The target is a helix-turn-helix protein from Gammaproteobacteria.

Target sequence: MNNRVQFIEADGRRAFAVVPIDLWDQLSALAEELDDAALYRDAKAADDGVRIPGAVAFAIAAGTHPVKAWREYRGLTQDALIERVGISKPFLSQIETGKRRFGAATLRALADALGVTADDLL

Starting binder sequence: LKEFLKELREVRSKVDYSRNGPLYLKYLKRQFEKVKRKMREAGVEPDEEMREIIEEFDPLFAGVQ

Computed backbone of the complex, before any changes:
């Protein structure tokens, strides 16, 4: 680093630094890289070993209900899914929009029809 | 920069995403936005392949929190 930094004191202590804009840009870029590295480490530490398709992961990360994300990944319409599961179309629609909770039996039937585990749908 | 964009397409096709890893997608979004910013700042125009990847991932990352 160079000696182009000036300081502003408060209460007899250095409180603020005045830096050239090129130095500020350089330090800000380095801070960004450190934040990115921390985020990467945190993401890898949060990995529970369960794997899903990228298309499903992106949809869920964007707020799509897991049932809808998996149904669309499998290429199924709501009509096709309700026929396999034996639920009404309004009921499935309410599940997929987050307006309706569903019980263990429906969860199991959906998971079986979509070829996933119950945990993938929660 | 170009290598990262190509890697995104491979990452999307994998069945290897953690179900409980939203931080990884957040990390990827930040890298994606950084690459686009660096291209704009350098005045570099994306080639056809890079433009296709950017157009593919812009809507995907738009919702990622």

All structures and outcomes here are computed, and none has been confirmed by experiment.

## Trial 1: Gln31

How would binding shift if the binder took on p.Gln31Ala?

Prediction: It would likely weaken. The substitution removes a polar amide from the binder's second helix. Neither version can be placed reliably on the target, so contacts cannot explain the drop. The starting sequence remains the working design.

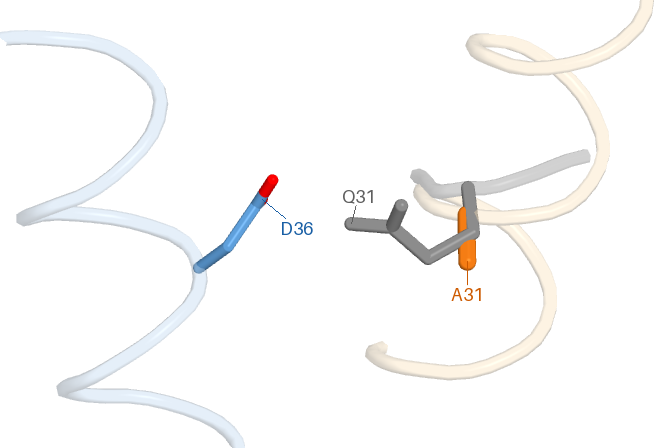
Close-up of p.Gln31Ala with target Asp36; in close-ups the old side chain is gray, the new one orange and the target's residues blue. Only one of the repeated predictions is pictured each time, with dashes for its possible hydrogen bonds; the text follows the consensus of the predictions, so the two can differ.

## Trial 2: Pro22

A colleague thinks p.Pro22Glu makes the binder bind more poorly. Is that so?

Prediction: No, it should bind far more strongly. The binder now takes a defined position, with Glu22, early in its second helix, resting against target Ile60 and Ala61. No salt bridge appears at Glu22, so the gain may come from its carbon stem or from a backbone freed of proline's ring. Glu22 joins the working design.

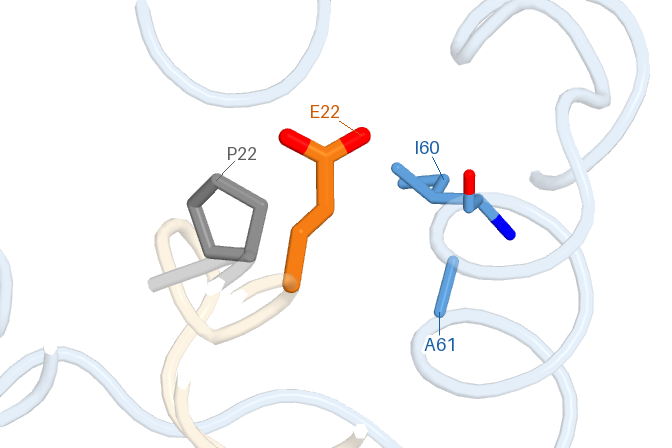
Close-up of p.Pro22Glu with target Ile60 and Ala61.

## Trial 3: Gly21

Does p.Gly21Pro make this a better binder?

Prediction: No, a much worse one. Gly21, in the second helix, has no lasting contact, whereas proline meets target Ala57, and binder Arg12 reaches target Phe58. However, binder Val15 leaves target Pro53, and binder Arg19 loses its packing on target Ile52 and hydrogen bond to Thr117. In this sequence, the rigid ring may unsettle the preceding loop. Gly21 stays.

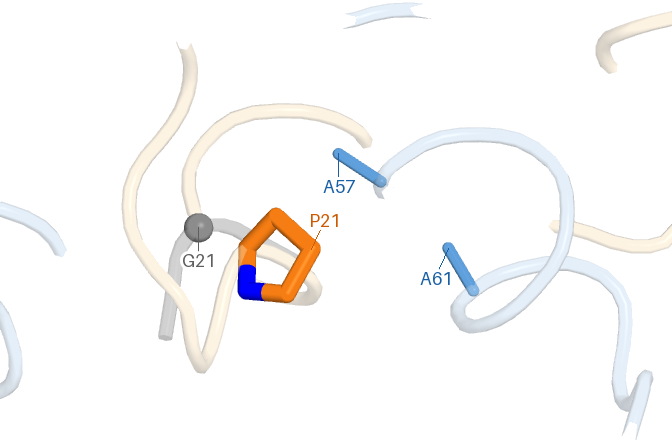
Close-up of p.Gly21Pro with target Ala57 and Ala61.

## Trial 4: Leu23

Can p.Leu23Gly be regarded as beneficial for engaging the target?

Prediction: No, it is detrimental. Leu23 extends from the second helix onto target Leu39, Asp42 and Ala43, while glycine only grazes Leu39 and Ala43. Binder Tyr24 also loses target Ala43, among other losses. Glycine probably leaves this largely nonpolar patch uncovered and may loosen the helix. Leu23 is kept.

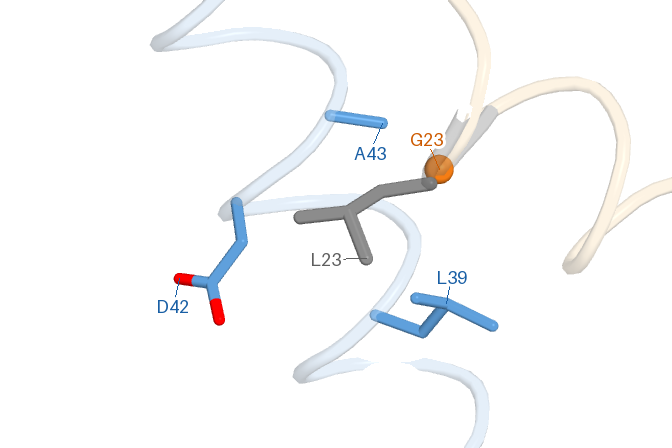
Close-up of p.Leu23Gly with target Leu39, Asp42 and Ala43.

## Trial 5: Arg19

True or false: compared with the working design, p.Arg19Asn changes binding very little.

Prediction: False; binding deteriorates sharply. From the loop between the binder's first two helices, Arg19 forms salt bridges with target Asp48, Asp119 and Asp120. It also hydrogen-bonds to target Thr117, pairs backbones with Val50 and packs against Val50 and Ile52. Asparagine merely brushes target Ala46 and Asp48, and seems too short and lacks the charge to serve this acidic cluster. Arg19 stays.

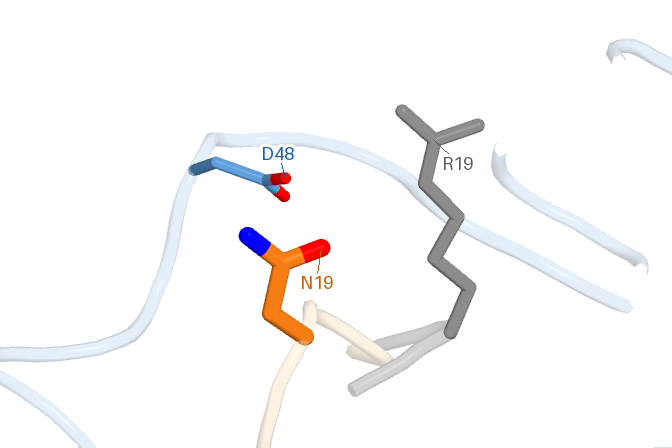
Close-up of p.Arg19Asn with target Asp48, the old binder laid onto the new pose.

## Trial 6: Arg19

What would p.Arg19His do to binding?

Prediction: It would likely weaken it. Histidine retains only the packing on target Ile52, and binder Asn20 loses its hydrogen bond to target Asp48. A short, mostly neutral ring apparently cannot replace arginine's salt bridges, though the contacts leave unclear why it costs less than asparagine. The working design is unchanged.

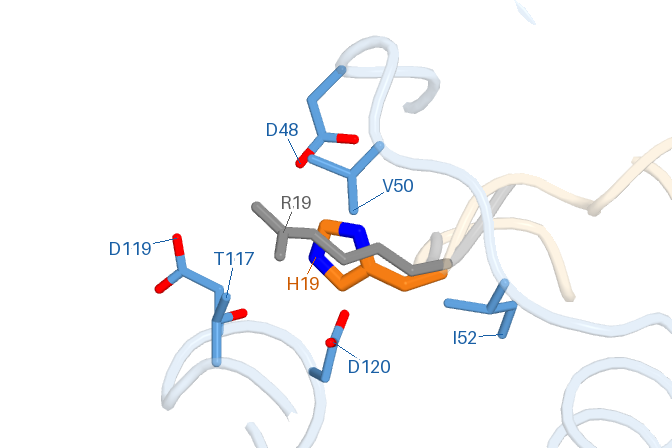
Close-up of p.Arg19His with target Asp48, Val50, Ile52, Thr117, Asp119 and Asp120.

## Trial 7: Lys34

Is my colleague right that the p.Lys34Glu variant binds more poorly than the working design?

Prediction: Yes, far more poorly. Lys34, on the second helix, lies against target Glu32 and forms a salt bridge with Asp36. Glutamate holds no contact. Binder Arg30 gains a bridge to target Asp35, but binder Arg37 loses its own to target Glu32. This acidic helix probably repels the reversed charge. Lys34 is retained.

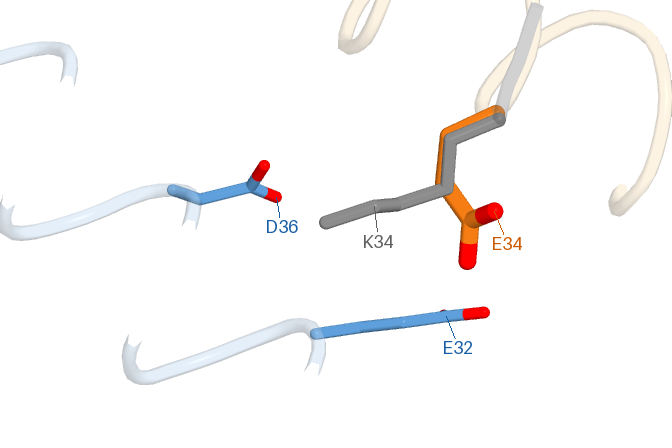
Close-up of p.Lys34Glu with target Glu32 and Asp36.

## Trial 8: Asp16 and Arg30

Do p.Asp16Asn and p.Arg30Tyr together improve the binder?

Prediction: No, they make it much worse. Beforehand, Asp16 in the loop skims target Arg51 and Ile52, while Arg30 on the second helix forms a salt bridge with target Asp36 and leans on Leu39. The variant has no reliable placement. Each substitution removes a charge that complements the target, so either could be responsible. Neither is kept.

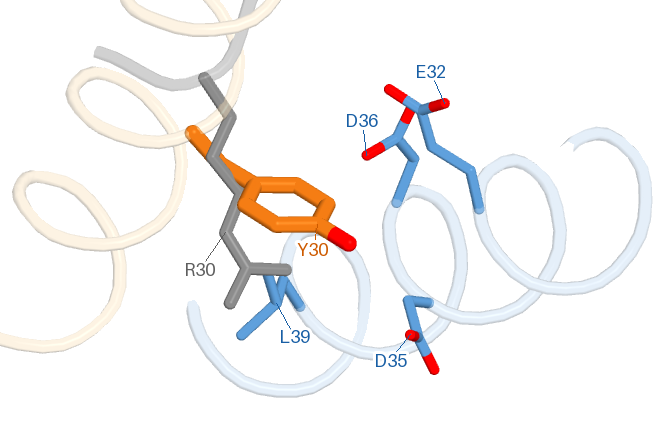
Close-up of p.Arg30Tyr with target Glu32, Asp35, Asp36 and Leu39.

## Trial 9: Tyr17

Does p.Tyr17Lys help the binder engage the target?

Prediction: No, it is highly detrimental. Tyr17, in the loop, covers target Gly54, Ala57 and Phe58 and makes a backbone hydrogen bond with Ile52. Lysine only grazes target Val50, Arg51 and Ile52, and binder Arg19 loses its bonds to target Thr117 and Asp119. The aromatic ring likely suits this nonpolar surface and steadies the loop. Tyr17 stays.

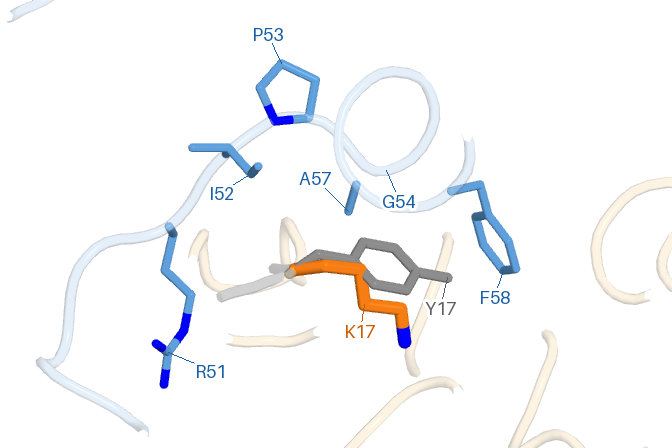
Close-up of p.Tyr17Lys with target Arg51, Ile52, Pro53, Gly54, Ala57 and Phe58.

## Trial 10: Arg19

True or false: p.Arg19Leu leaves binding much as it is.

Prediction: False; binding falls steeply. Leucine still packs against target Val50 and Ile52 but makes none of arginine's salt bridges or hydrogen bonds. Binder Arg12 gains contacts with target Gly54, Ala55 and Phe58, while binder Tyr17 and Glu22 lose packing. Nonpolar contact alone seems insufficient here, and Arg19 remains.

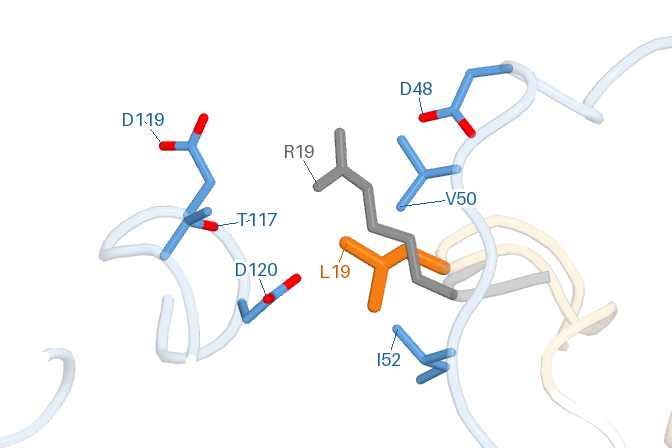
Close-up of p.Arg19Leu with target Asp48, Val50, Ile52, Thr117, Asp119 and Asp120.

## Trial 11: Arg12

How would binding respond to p.Arg12Val?

Prediction: It would probably strengthen. Arg12, in the first helix, has no stable contact, and valine just reaches target Phe58. A small nonpolar group may suit that ring, but binder Val15 loses target Pro53 and binder Arg19 loses packing on target Asp119, so the contacts explain little of the gain. Val12 enters the working design.

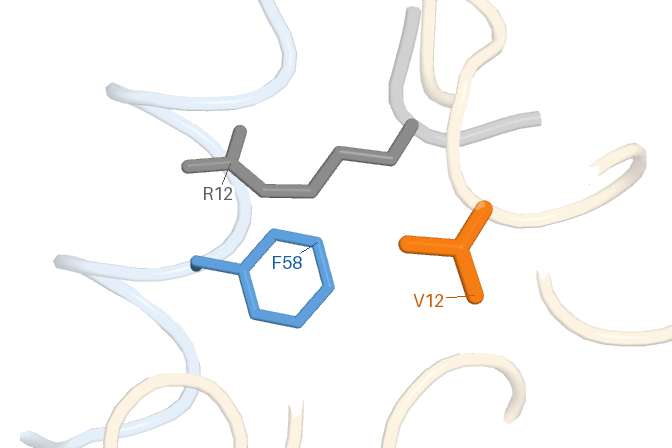
Close-up of p.Arg12Val with target Phe58, the old binder laid onto the new pose.

## Trial 12: Phe61

My colleague expects p.Phe61Tyr to weaken binding. Would you agree?

Prediction: Yes, it should weaken. Either ring packs against target Phe58 from the binder's third helix, so the contacts do not account for the difference. The added hydroxyl may be unwelcome in a nonpolar setting. Phe61 is kept.

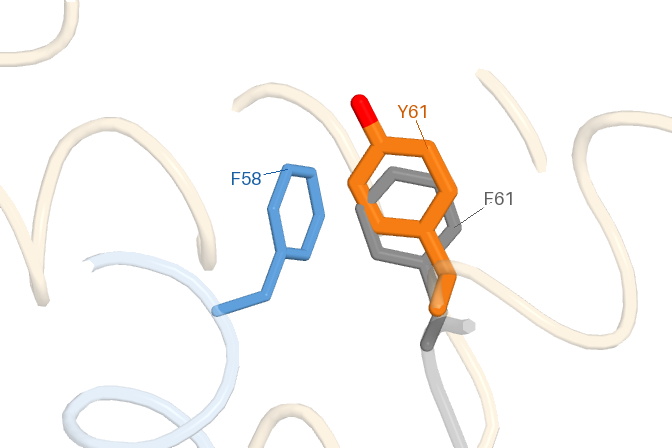
Close-up of p.Phe61Tyr with target Phe58.

## Trial 13: Tyr27

Does p.Tyr27Thr give a better binder?

Prediction: No, a far worse one. Tyr27, on the second helix, spreads across target Asp36, Leu39 and Tyr40. With threonine, the binder has no dependable position on the target. This small, branched side chain probably cannot cover the same surface, and it suits helices less well. Tyr27 stays.

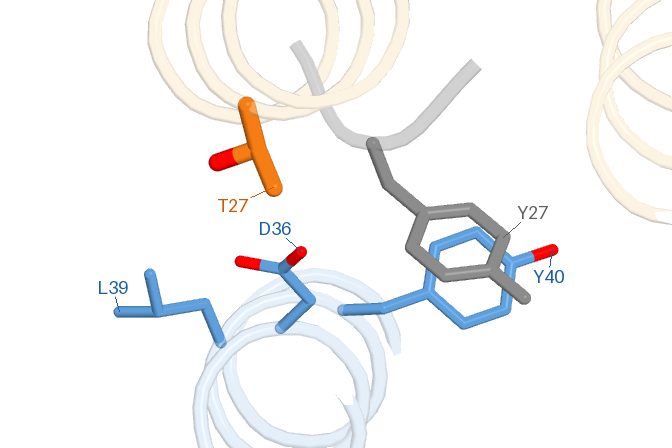
Close-up of p.Tyr27Thr with target Asp36, Leu39 and Tyr40.

## Trial 14: Ser18 and Tyr27

Can p.Ser18Ala with p.Tyr27Phe be considered beneficial?

Prediction: No, the pair makes little difference. Phenylalanine preserves the packing on target Asp36, Leu39 and Tyr40. In the loop, alanine, like serine, lightly touches target Asp47, Val50, Arg51 and Ile52. Unless the two effects cancel, neither hydroxyl matters much, and the ring is what counts at position 27. Neither substitution is adopted.

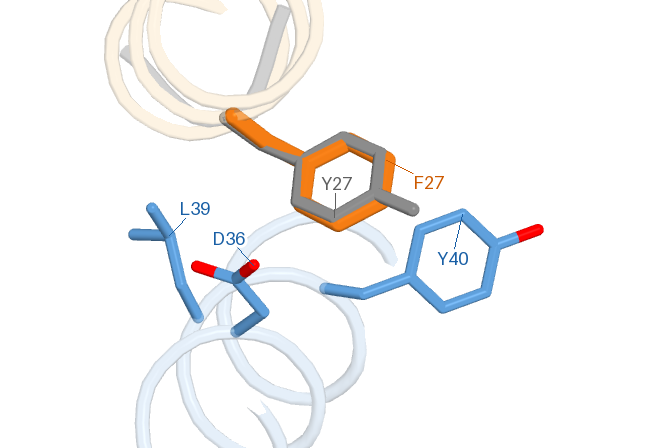
Close-up of p.Tyr27Phe with target Asp36, Leu39 and Tyr40.

## Trial 15: Arg19 and Lys34

True or false: p.Arg19Met plus p.Lys34Asn barely alters binding.

Prediction: False; binding deteriorates greatly. The variant cannot be placed with confidence. It gives up the charges that pair Arg19 with target Asp48, Asp119 and Asp120, and Lys34 with target Asp36. Earlier trials suggest both matter, though their shares cannot be separated here. Both original residues stay.

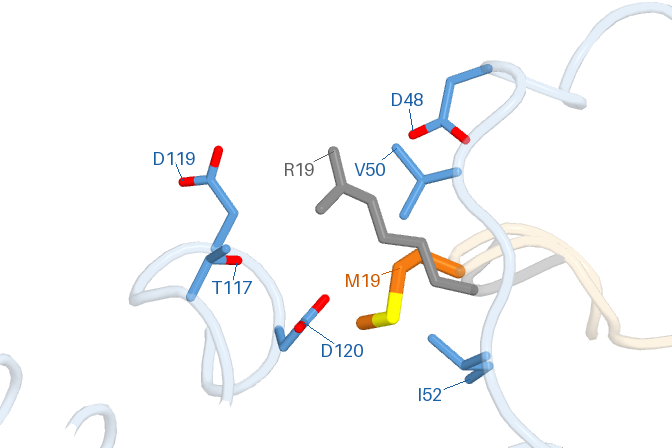
Close-up of p.Arg19Met with target Asp48, Val50, Ile52, Thr117, Asp119 and Asp120.

## Trial 16: Ser18 and Gly63

How would binding shift with both p.Ser18Asp and p.Gly63Leu?

Prediction: It would likely weaken considerably. Where serine makes only light contact, Asp18 presses on target Asp47 and brings its negative charge close to both Asp47 and Asp48. Near the binder's end, Leu63 grazes target Ala61 and Ala62, just as glycine does. Repulsion is a plausible cause, but neither substitution is tested alone. Both are dropped.

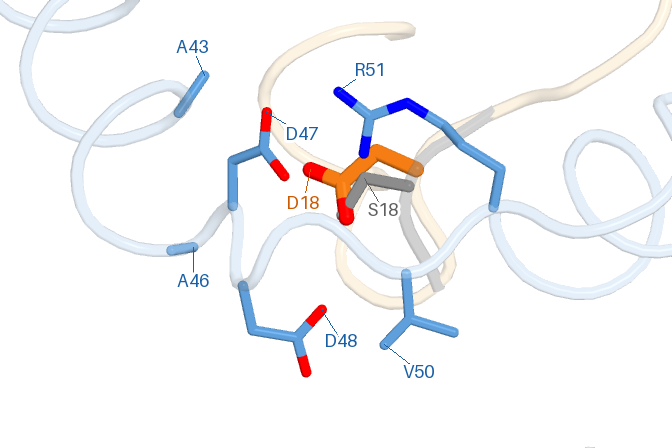
Close-up of p.Ser18Asp with target Ala43, Ala46, Asp47, Asp48, Val50 and Arg51.

## Trial 17: Val15 and Gly21

A colleague suspects that p.Val15Gly with p.Gly21Pro binds more poorly than the working design. Is that true?

Prediction: No, it should bind more strongly. In the loop, Gly15 gives up valine's backbone hydrogen bond to target Gly54 and just brushes Ile52. Pro21 packs on target Ala57 and Ile60, where glycine had no lasting contact. Binder Asp16 gains a salt bridge with target Arg51, and binder Arg19 regains packing on target Asp119. Binder Asn20 loses its hydrogen bond to target Asp48, and binder Glu22 leaves target Ala61.

Proline fares badly in trial 3, so a flexible Gly15 may let the loop accommodate it. Val12 is also new since then, however, and Gly15 is never tried alone. Both substitutions are carried forward.

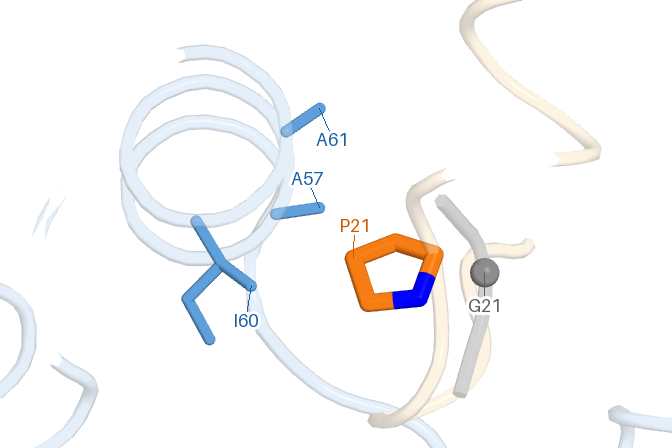
Close-up of p.Gly21Pro with target Ala57, Ile60 and Ala61.

## The resulting design

The best design overall carries p.Arg12Val, p.Val15Gly, p.Gly21Pro and p.Pro22Glu. It has a confidently modelled interface and is predicted to bind far better than the starting sequence.

Final binder sequence: LKEFLKELREVVSKGDYSRNPELYLKYLKRQFEKVKRKMREAGVEPDEEMREIIEEFDPLFAGVQ

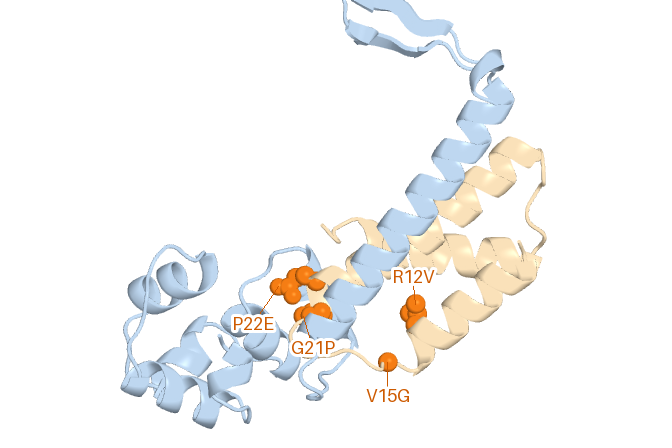
The whole final complex, with the target pale blue, the binder pale orange and the side chains that differ from the start as orange spheres.

## What this target wants

The predictions favor positive side chains facing two acidic regions. Binder Arg19 serves target Asp48, Asp119 and Asp120, and every replacement tried fares worse. Along the second helix, binder Arg30, Lys34 and Arg37 pair with target Glu32 and Asp36.

They also favor substantial nonpolar cover. Target Leu39, Tyr40 and Ala43 are met by binder Leu23 and an aromatic ring at position 27. Target Ala57 and Phe58 are covered by binder Tyr17, with binder Phe61 also on Phe58. At the start of the second helix, glutamate is much preferred to proline at position 22, while Pro21 is favored only in the company of Gly15 and Val12.

The predictions argue against removing the charge at binder position 19, reversing it at 34, shrinking 23 or 27, placing lysine at 17 or adding a hydroxyl at 61. An acidic residue at 18, beside target Asp47 and Asp48, is probably best avoided too.